# Changes to a minibinder for a Knr4/Smi1-like protein

The target was a Knr4/Smi1-like domain-containing protein from Actinomycetes.

Target sequence: MPPPSGAGEKIDWQAAEARWGTAFPRDYMAFMAVYGVGDLGTEEDPDQVGVLSPFPTGGYEFSPQDFEDETGNARLTWEEEGPDQDDLDLDPEHILAWGGSDSADIFCWLTSDPDPENWPVLLFARHGSVTCEVVPCGMAEFLRRLLANEHASYKIDFTPAPRFVHWRTKRGFPAPAQ

Starting binder: GEIDVFVNSEKSPWNVRFVSARILDKNGFDPDKIHKIHAEPDPDSPDPNPHLVIVVTDEDVEDIVAVLREHYGRVEIQ

Every structure and outcome here is a model's prediction, plausible but untested by experiment.

1. We began by changing the binder's aspartate 25 to tyrosine, and the design ranked far lower than the starting parent. Asp25, in the first helix, had formed a salt bridge with the target's Arg126. With a bulky, neutral ring there, the model could not place the binder reliably, suggesting that the charge pair mattered.

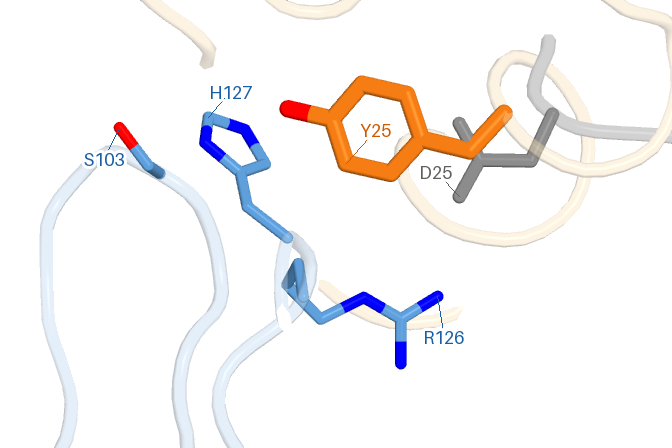
Aspartate 25 to tyrosine near the target's Ser103, Arg126 and His127, with the old side chain gray, the new one orange and target residues blue. In every panel, a dashed line is a polar contact in that particular model; some don't hold up in repeat predictions, and the text doesn't count them.

2. Changing phenylalanine 18 to glutamate gave what was expected to be a much weaker binder. The ring had rested against Asn73 and Leu76 on a target helix. A charged group probably suited that partly greasy patch poorly, and no dependable complex emerged.

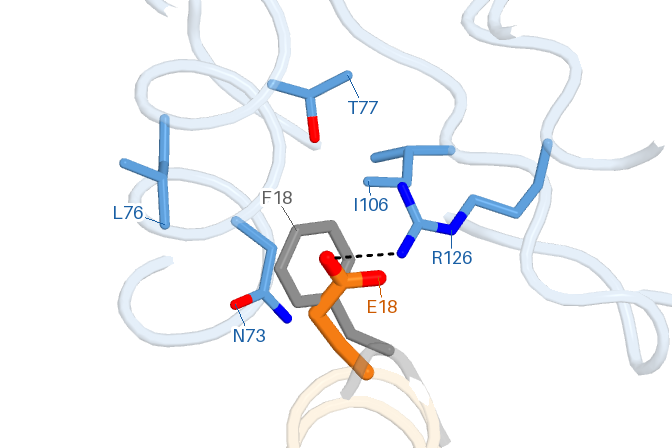
Phenylalanine 18 to glutamate, with the target's Asn73, Leu76 and Ile106.

3. Aspartate 25 to asparagine was inferior by the score, and the binder's position was again uncertain. Asparagine has nearly the shape of aspartate but no charge, so the target's Arg126 apparently needed a negative partner.

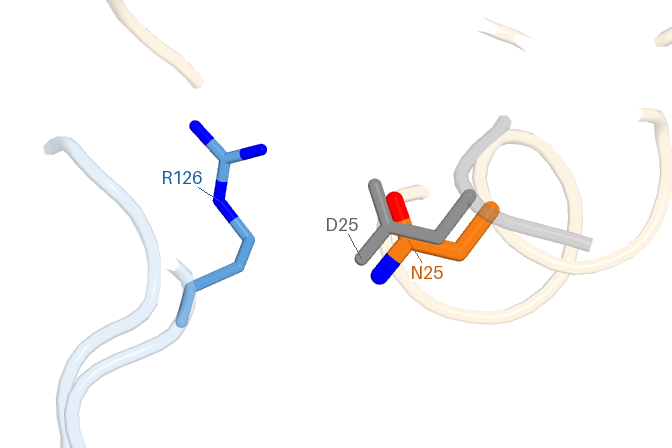
Aspartate 25 to asparagine, with the target's Arg126.

4. Serine 20 to alanine ranked higher and became the parent. Neither side chain touched the target consistently, although the binder's Trp14 gained packing against the target's Gly50. Alanine favors helices, so it may have steadied the first helix.

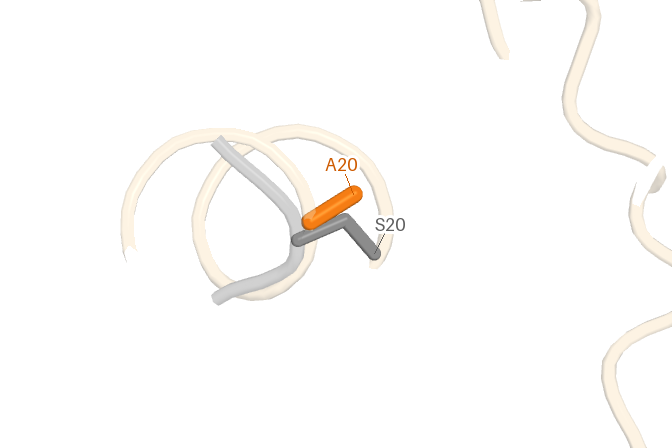
Serine 20 to alanine, with no target residue near enough to draw.

5. With histidine 38 changed to asparagine, the ranking hardly moved, and the parent stayed. His38, on the second strand, had packed against and hydrogen-bonded to the target's Asp47. Asparagine only grazed it, so that contact seemed dispensable.

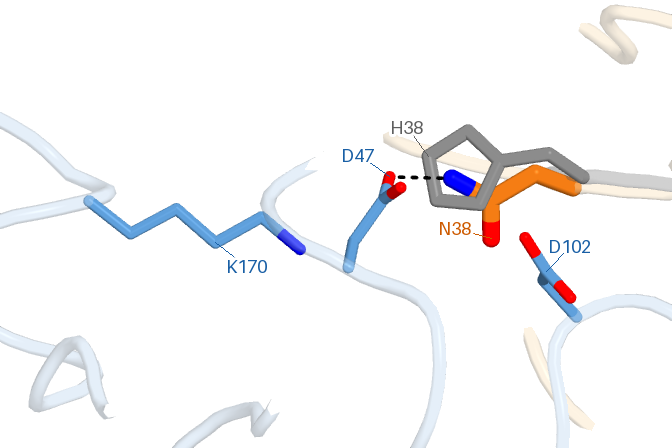
Histidine 38 to asparagine, with the target's Asp47, Asp102 and Lys170.

6. This round combined glutamate 2 to arginine, histidine 38 to asparagine and valine 55 to isoleucine. The result was expected to be a stronger binder, and all three were carried forward. Asn38 now hydrogen-bonded to the backbone and side chain of the target's Asp47 and lay against its Asp102. Strand positions 2 and 55 made no lasting target contact. Since Asn38 alone had been neutral, the gain presumably involved the other changes or the combination.

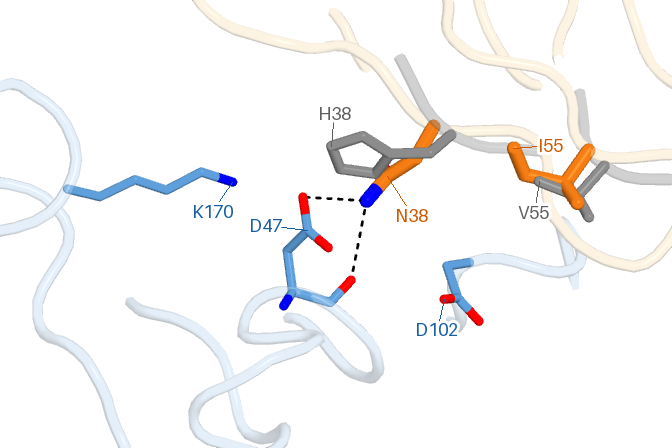
Histidine 38 to asparagine and valine 55 to isoleucine, with the target's Asp47, Asp102 and Lys170.

7. Asparagine 15 to valine, aspartate 25 to tryptophan and isoleucine 37 to arginine together ranked far lower. In the parent, Asn15 had touched the target's Asp69 and hydrogen-bonded to its Asn73, while Ile37 paired backbone to backbone with its Asp102. The variant had no reliable placement. Losing Asp25's charge was a likely contributor, but the changes could not be separated.

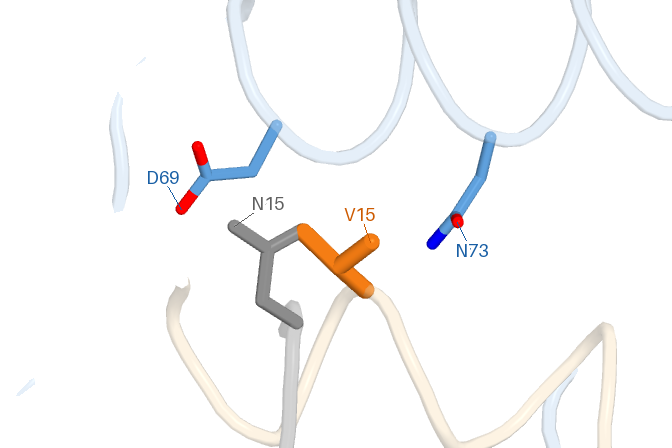
Asparagine 15 to valine, with the target's Asp69 and Asn73.

8. Tryptophan 14 to glutamate was greatly inferior by the score, and no convincing complex formed. Trp14, early in the first helix, had nestled against the target's Gly50, Leu52, Glu70, Gly99 and Gly100. Glycines leave room for a broad ring. Glutamate probably left that space unfilled while bringing negative charge near Glu70.

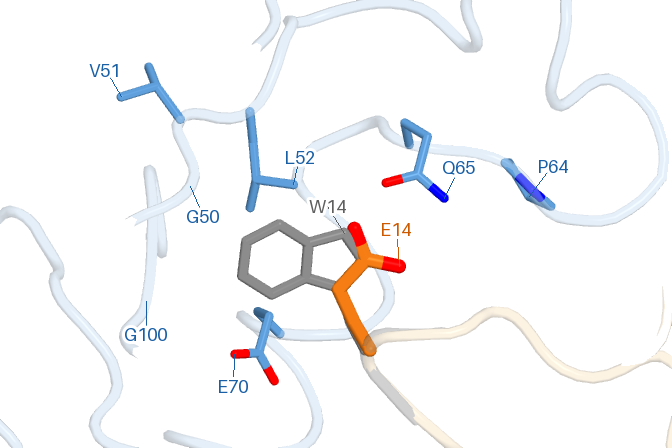
Tryptophan 14 to glutamate, overlaid on the parent's pose, with the target's Gly50, Leu52, Glu70 and Gly100.

9. Next came glutamate 10 to aspartate, phenylalanine 18 to isoleucine and proline 31 to leucine, giving a design expected to be a far weaker binder. Glu10, in a loop, had only brushed the target's Phe62 and Ser63. Phe18 had covered the target's Asn73, Leu76 and Ile106, and Pro31, in another loop, had leaned on its Arg126. The new pose was uncertain. Isoleucine may have been a poor substitute for a flat ring, though it was not tested alone.

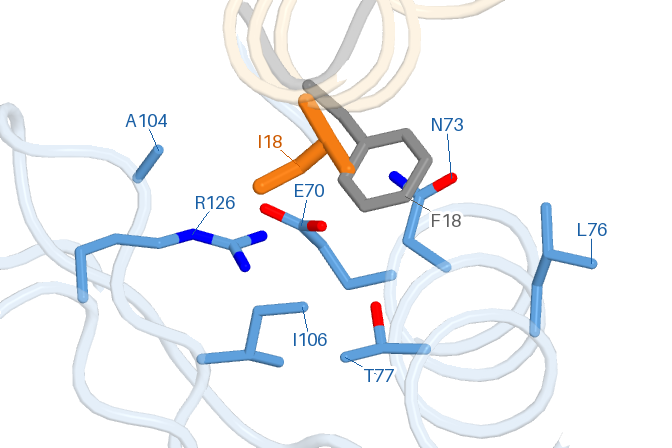
Phenylalanine 18 to isoleucine, with the target's Asn73, Leu76 and Ile106.

10. We changed arginine 17 to glutamate, lysine 36 to leucine and isoleucine 37 to leucine, and the ranking fell sharply. Arg17 had hydrogen-bonded to the backbone of the target's Ser101 and packed against its Ala104. Lys36 had formed salt bridges with the target's Asp45 and Asp47, beside Ile37's backbone bond. Stripping positive charge from a binder facing such an acidic surface plausibly explained why the model found no settled pose.

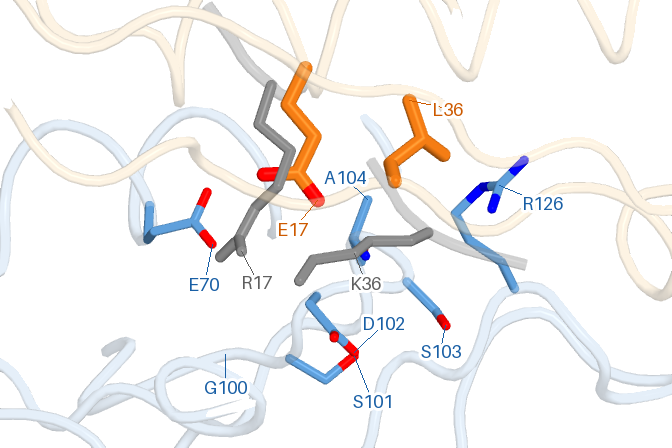
Arginine 17 to glutamate and lysine 36 to leucine, overlaid on the parent's pose, with the target's Glu70, Ser101, Asp102 and Ala104.

11. Asparagine 38 to histidine, the binder's aspartate 47 to isoleucine and proline 48 to histidine left the design about level by the score, so none was kept. His38 still hydrogen-bonded to the target's Asp47, but gave up that residue's backbone and the packing on Asp102. In the binder's loop, Ile47 took over Pro48's contact with the target's Phe62, apparently an even trade of nonpolar surfaces.

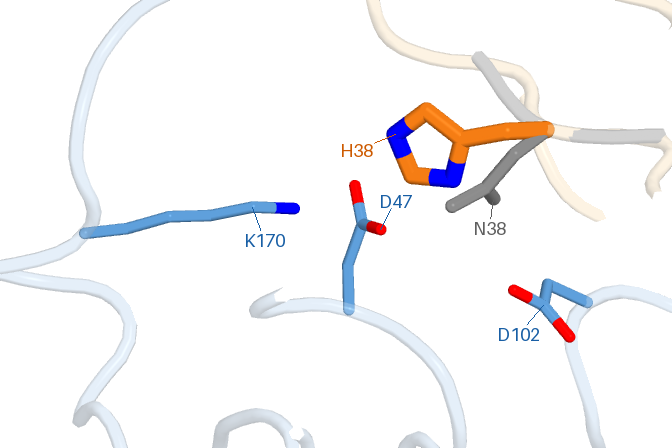
Asparagine 38 to histidine, with the target's Asp47, Asp102 and Lys170.

12. Aspartate 32 to lysine ranked about the same as the parent and was set aside. This loop residue exchanged a hydrogen bond to the target's His127 for packing against it. The position appeared to tolerate either charge.

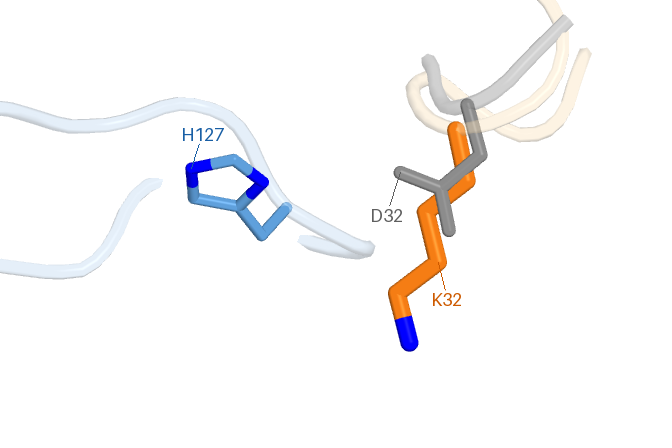
Aspartate 32 to lysine, with the target's His127.

13. A design with phenylalanine 18 to tyrosine, aspartate 25 to glutamate and asparagine 38 to aspartate was far inferior by the score. Tyr18 gained a hydrogen bond to the target's Thr77 but lost Ile106. Glu25 kept the bridge to Arg126 but approached the target's Glu81, and Asp38 replaced hydrogen bonds with a like charge beside the target's Asp47. The binder's Arg22 paired with Glu81 but also neared Arg126. Repulsion may have outweighed the new bonds, though no single change could be blamed.

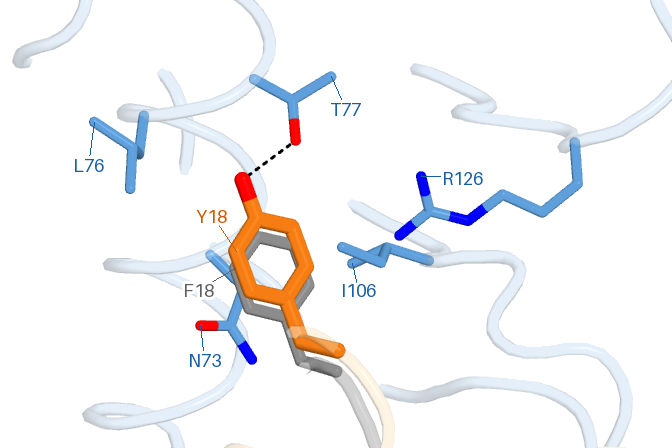
Phenylalanine 18 to tyrosine, with the target's Asn73, Leu76, Thr77 and Ile106.

14. Arginine 22 to alanine, aspartate 25 to tyrosine and glutamate 40 to serine were together expected to make a much weaker binder. Ala22 lost the salt bridge to the target's Glu80, and Tyr25 merely packed against Arg126. Ser40 removed a negative charge near the target's Asp47, but any relief seemed too small to offset the first helix's lost charge pairs.

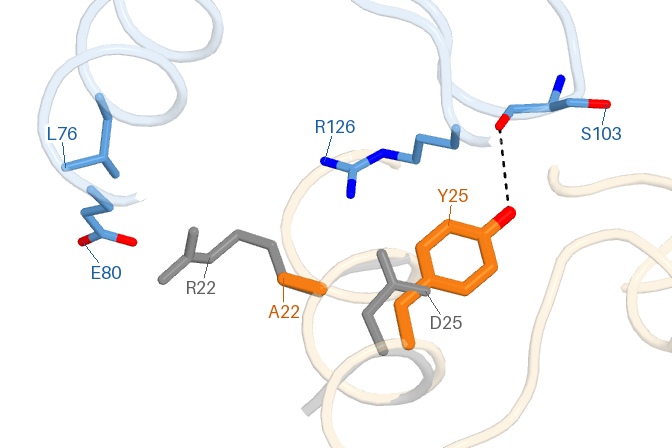
Aspartate 25 to tyrosine and arginine 22 to alanine, with the target's Glu80 and Arg126.

15. Proline 31 to glutamine ranked lower. Proline had packed against the target's Arg126, whereas glutamine lay against His127 and made a backbone hydrogen bond with it. The binder's Asp32 lost its bond to His127, and Asn38 its packing on Asp102. Proline's rigidity may have helped position this loop.

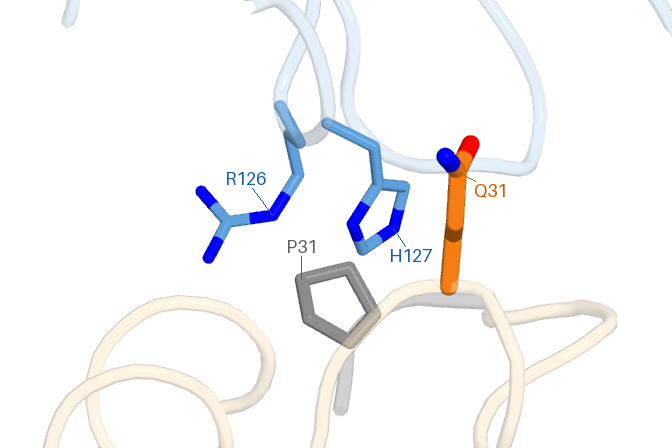
Proline 31 to glutamine, with the target's Arg126 and His127.

16. Serine 12 to isoleucine, phenylalanine 18 to lysine and proline 46 to glycine proved much inferior by the score, with no trustworthy pose. Ser12, just before the first helix, had hydrogen-bonded to the target's Asp69, which isoleucine's side chain could not do. Loop residue Pro46 had made no regular contact. Losing Phe18's ring was again a suspect, though not the only one.

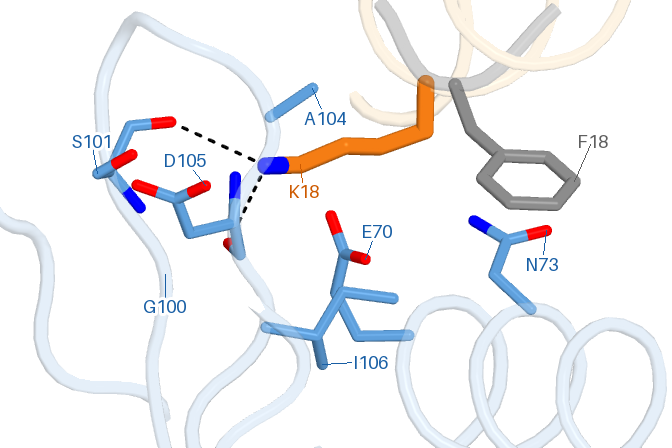
Phenylalanine 18 to lysine, with the target's Glu70, Asn73 and Ile106.

17. Histidine 35 to proline, valine 56 to lysine and valine 65 to alanine gave what was expected to be a much stronger binder, and all were kept. His35 had skimmed the target's Asp102 and Ser103, while Pro35 made a backbone hydrogen bond to Ser103. Positions 56, in the third strand, and 65, in the second helix, stayed off the interface. Ser12 and Trp14 gained backbone bonds to the target's Asp69 and Asn73, respectively, and Trp14 packed against Gln65. Asp32 lost its His127 bond and Asn38 its side-chain bond to Asp47. Proline may have stiffened the approach to the second strand, but credit belonged to the set.

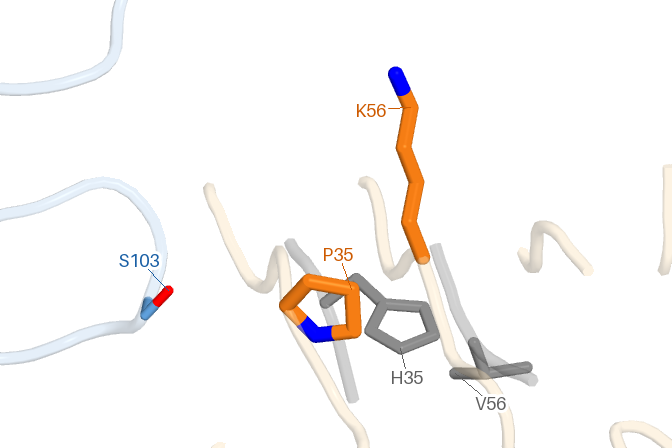
Histidine 35 to proline and valine 56 to lysine, with the target's Ser103.

That design was the best overall and ranked far higher than the start, with a confidently modelled interface. It carried Arg2, Ala20, Pro35, Asn38, Ile55, Lys56 and Ala65.

Final binder: GRIDVFVNSEKSPWNVRFVAARILDKNGFDPDKIPKINAEPDPDSPDPNPHLVIIKTDEDVEDIAAVLREHYGRVEIQ

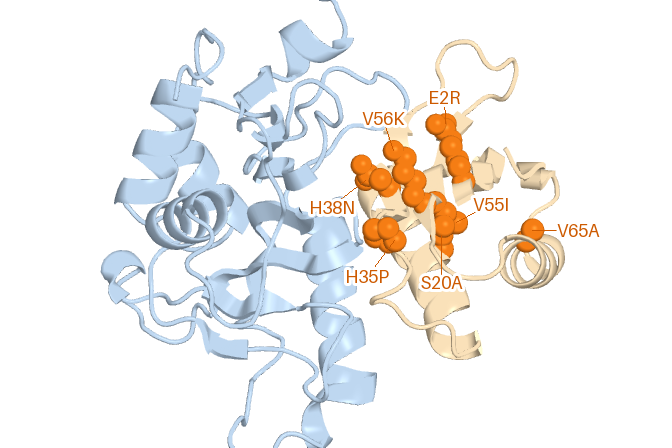
The final complex, with the target pale blue, the binder pale orange and side chains that differ from the start as orange spheres.

So what did this target want? The predictions favored a first helix with a large aromatic Trp14 against the target's glycine-rich patch, Phe18 against Leu76 and Ile106, and a negative Asp25 facing Arg126. Single changes supported each of these, along with Pro31 beside Arg126 and Ala20 within the helix.

Other preferences rested on contacts and combined changes. These included polar Ser12 and Asn15 facing the target's Asp69 and Asn73, and positive Arg17, Arg22 and Lys36 facing its Glu70, Glu80 and Asp45. Backbone bonds joined Pro35 and Ile37 to the target's Ser103 and Asp102, while position 38 accepted asparagine or histidine.

The predictions argued against replacing the aromatic anchors with charged groups, neutralizing Asp25 and, less certainly, removing positive charges or adding acids beside the target's own. They favored keeping that core intact while varying the residues around and behind it.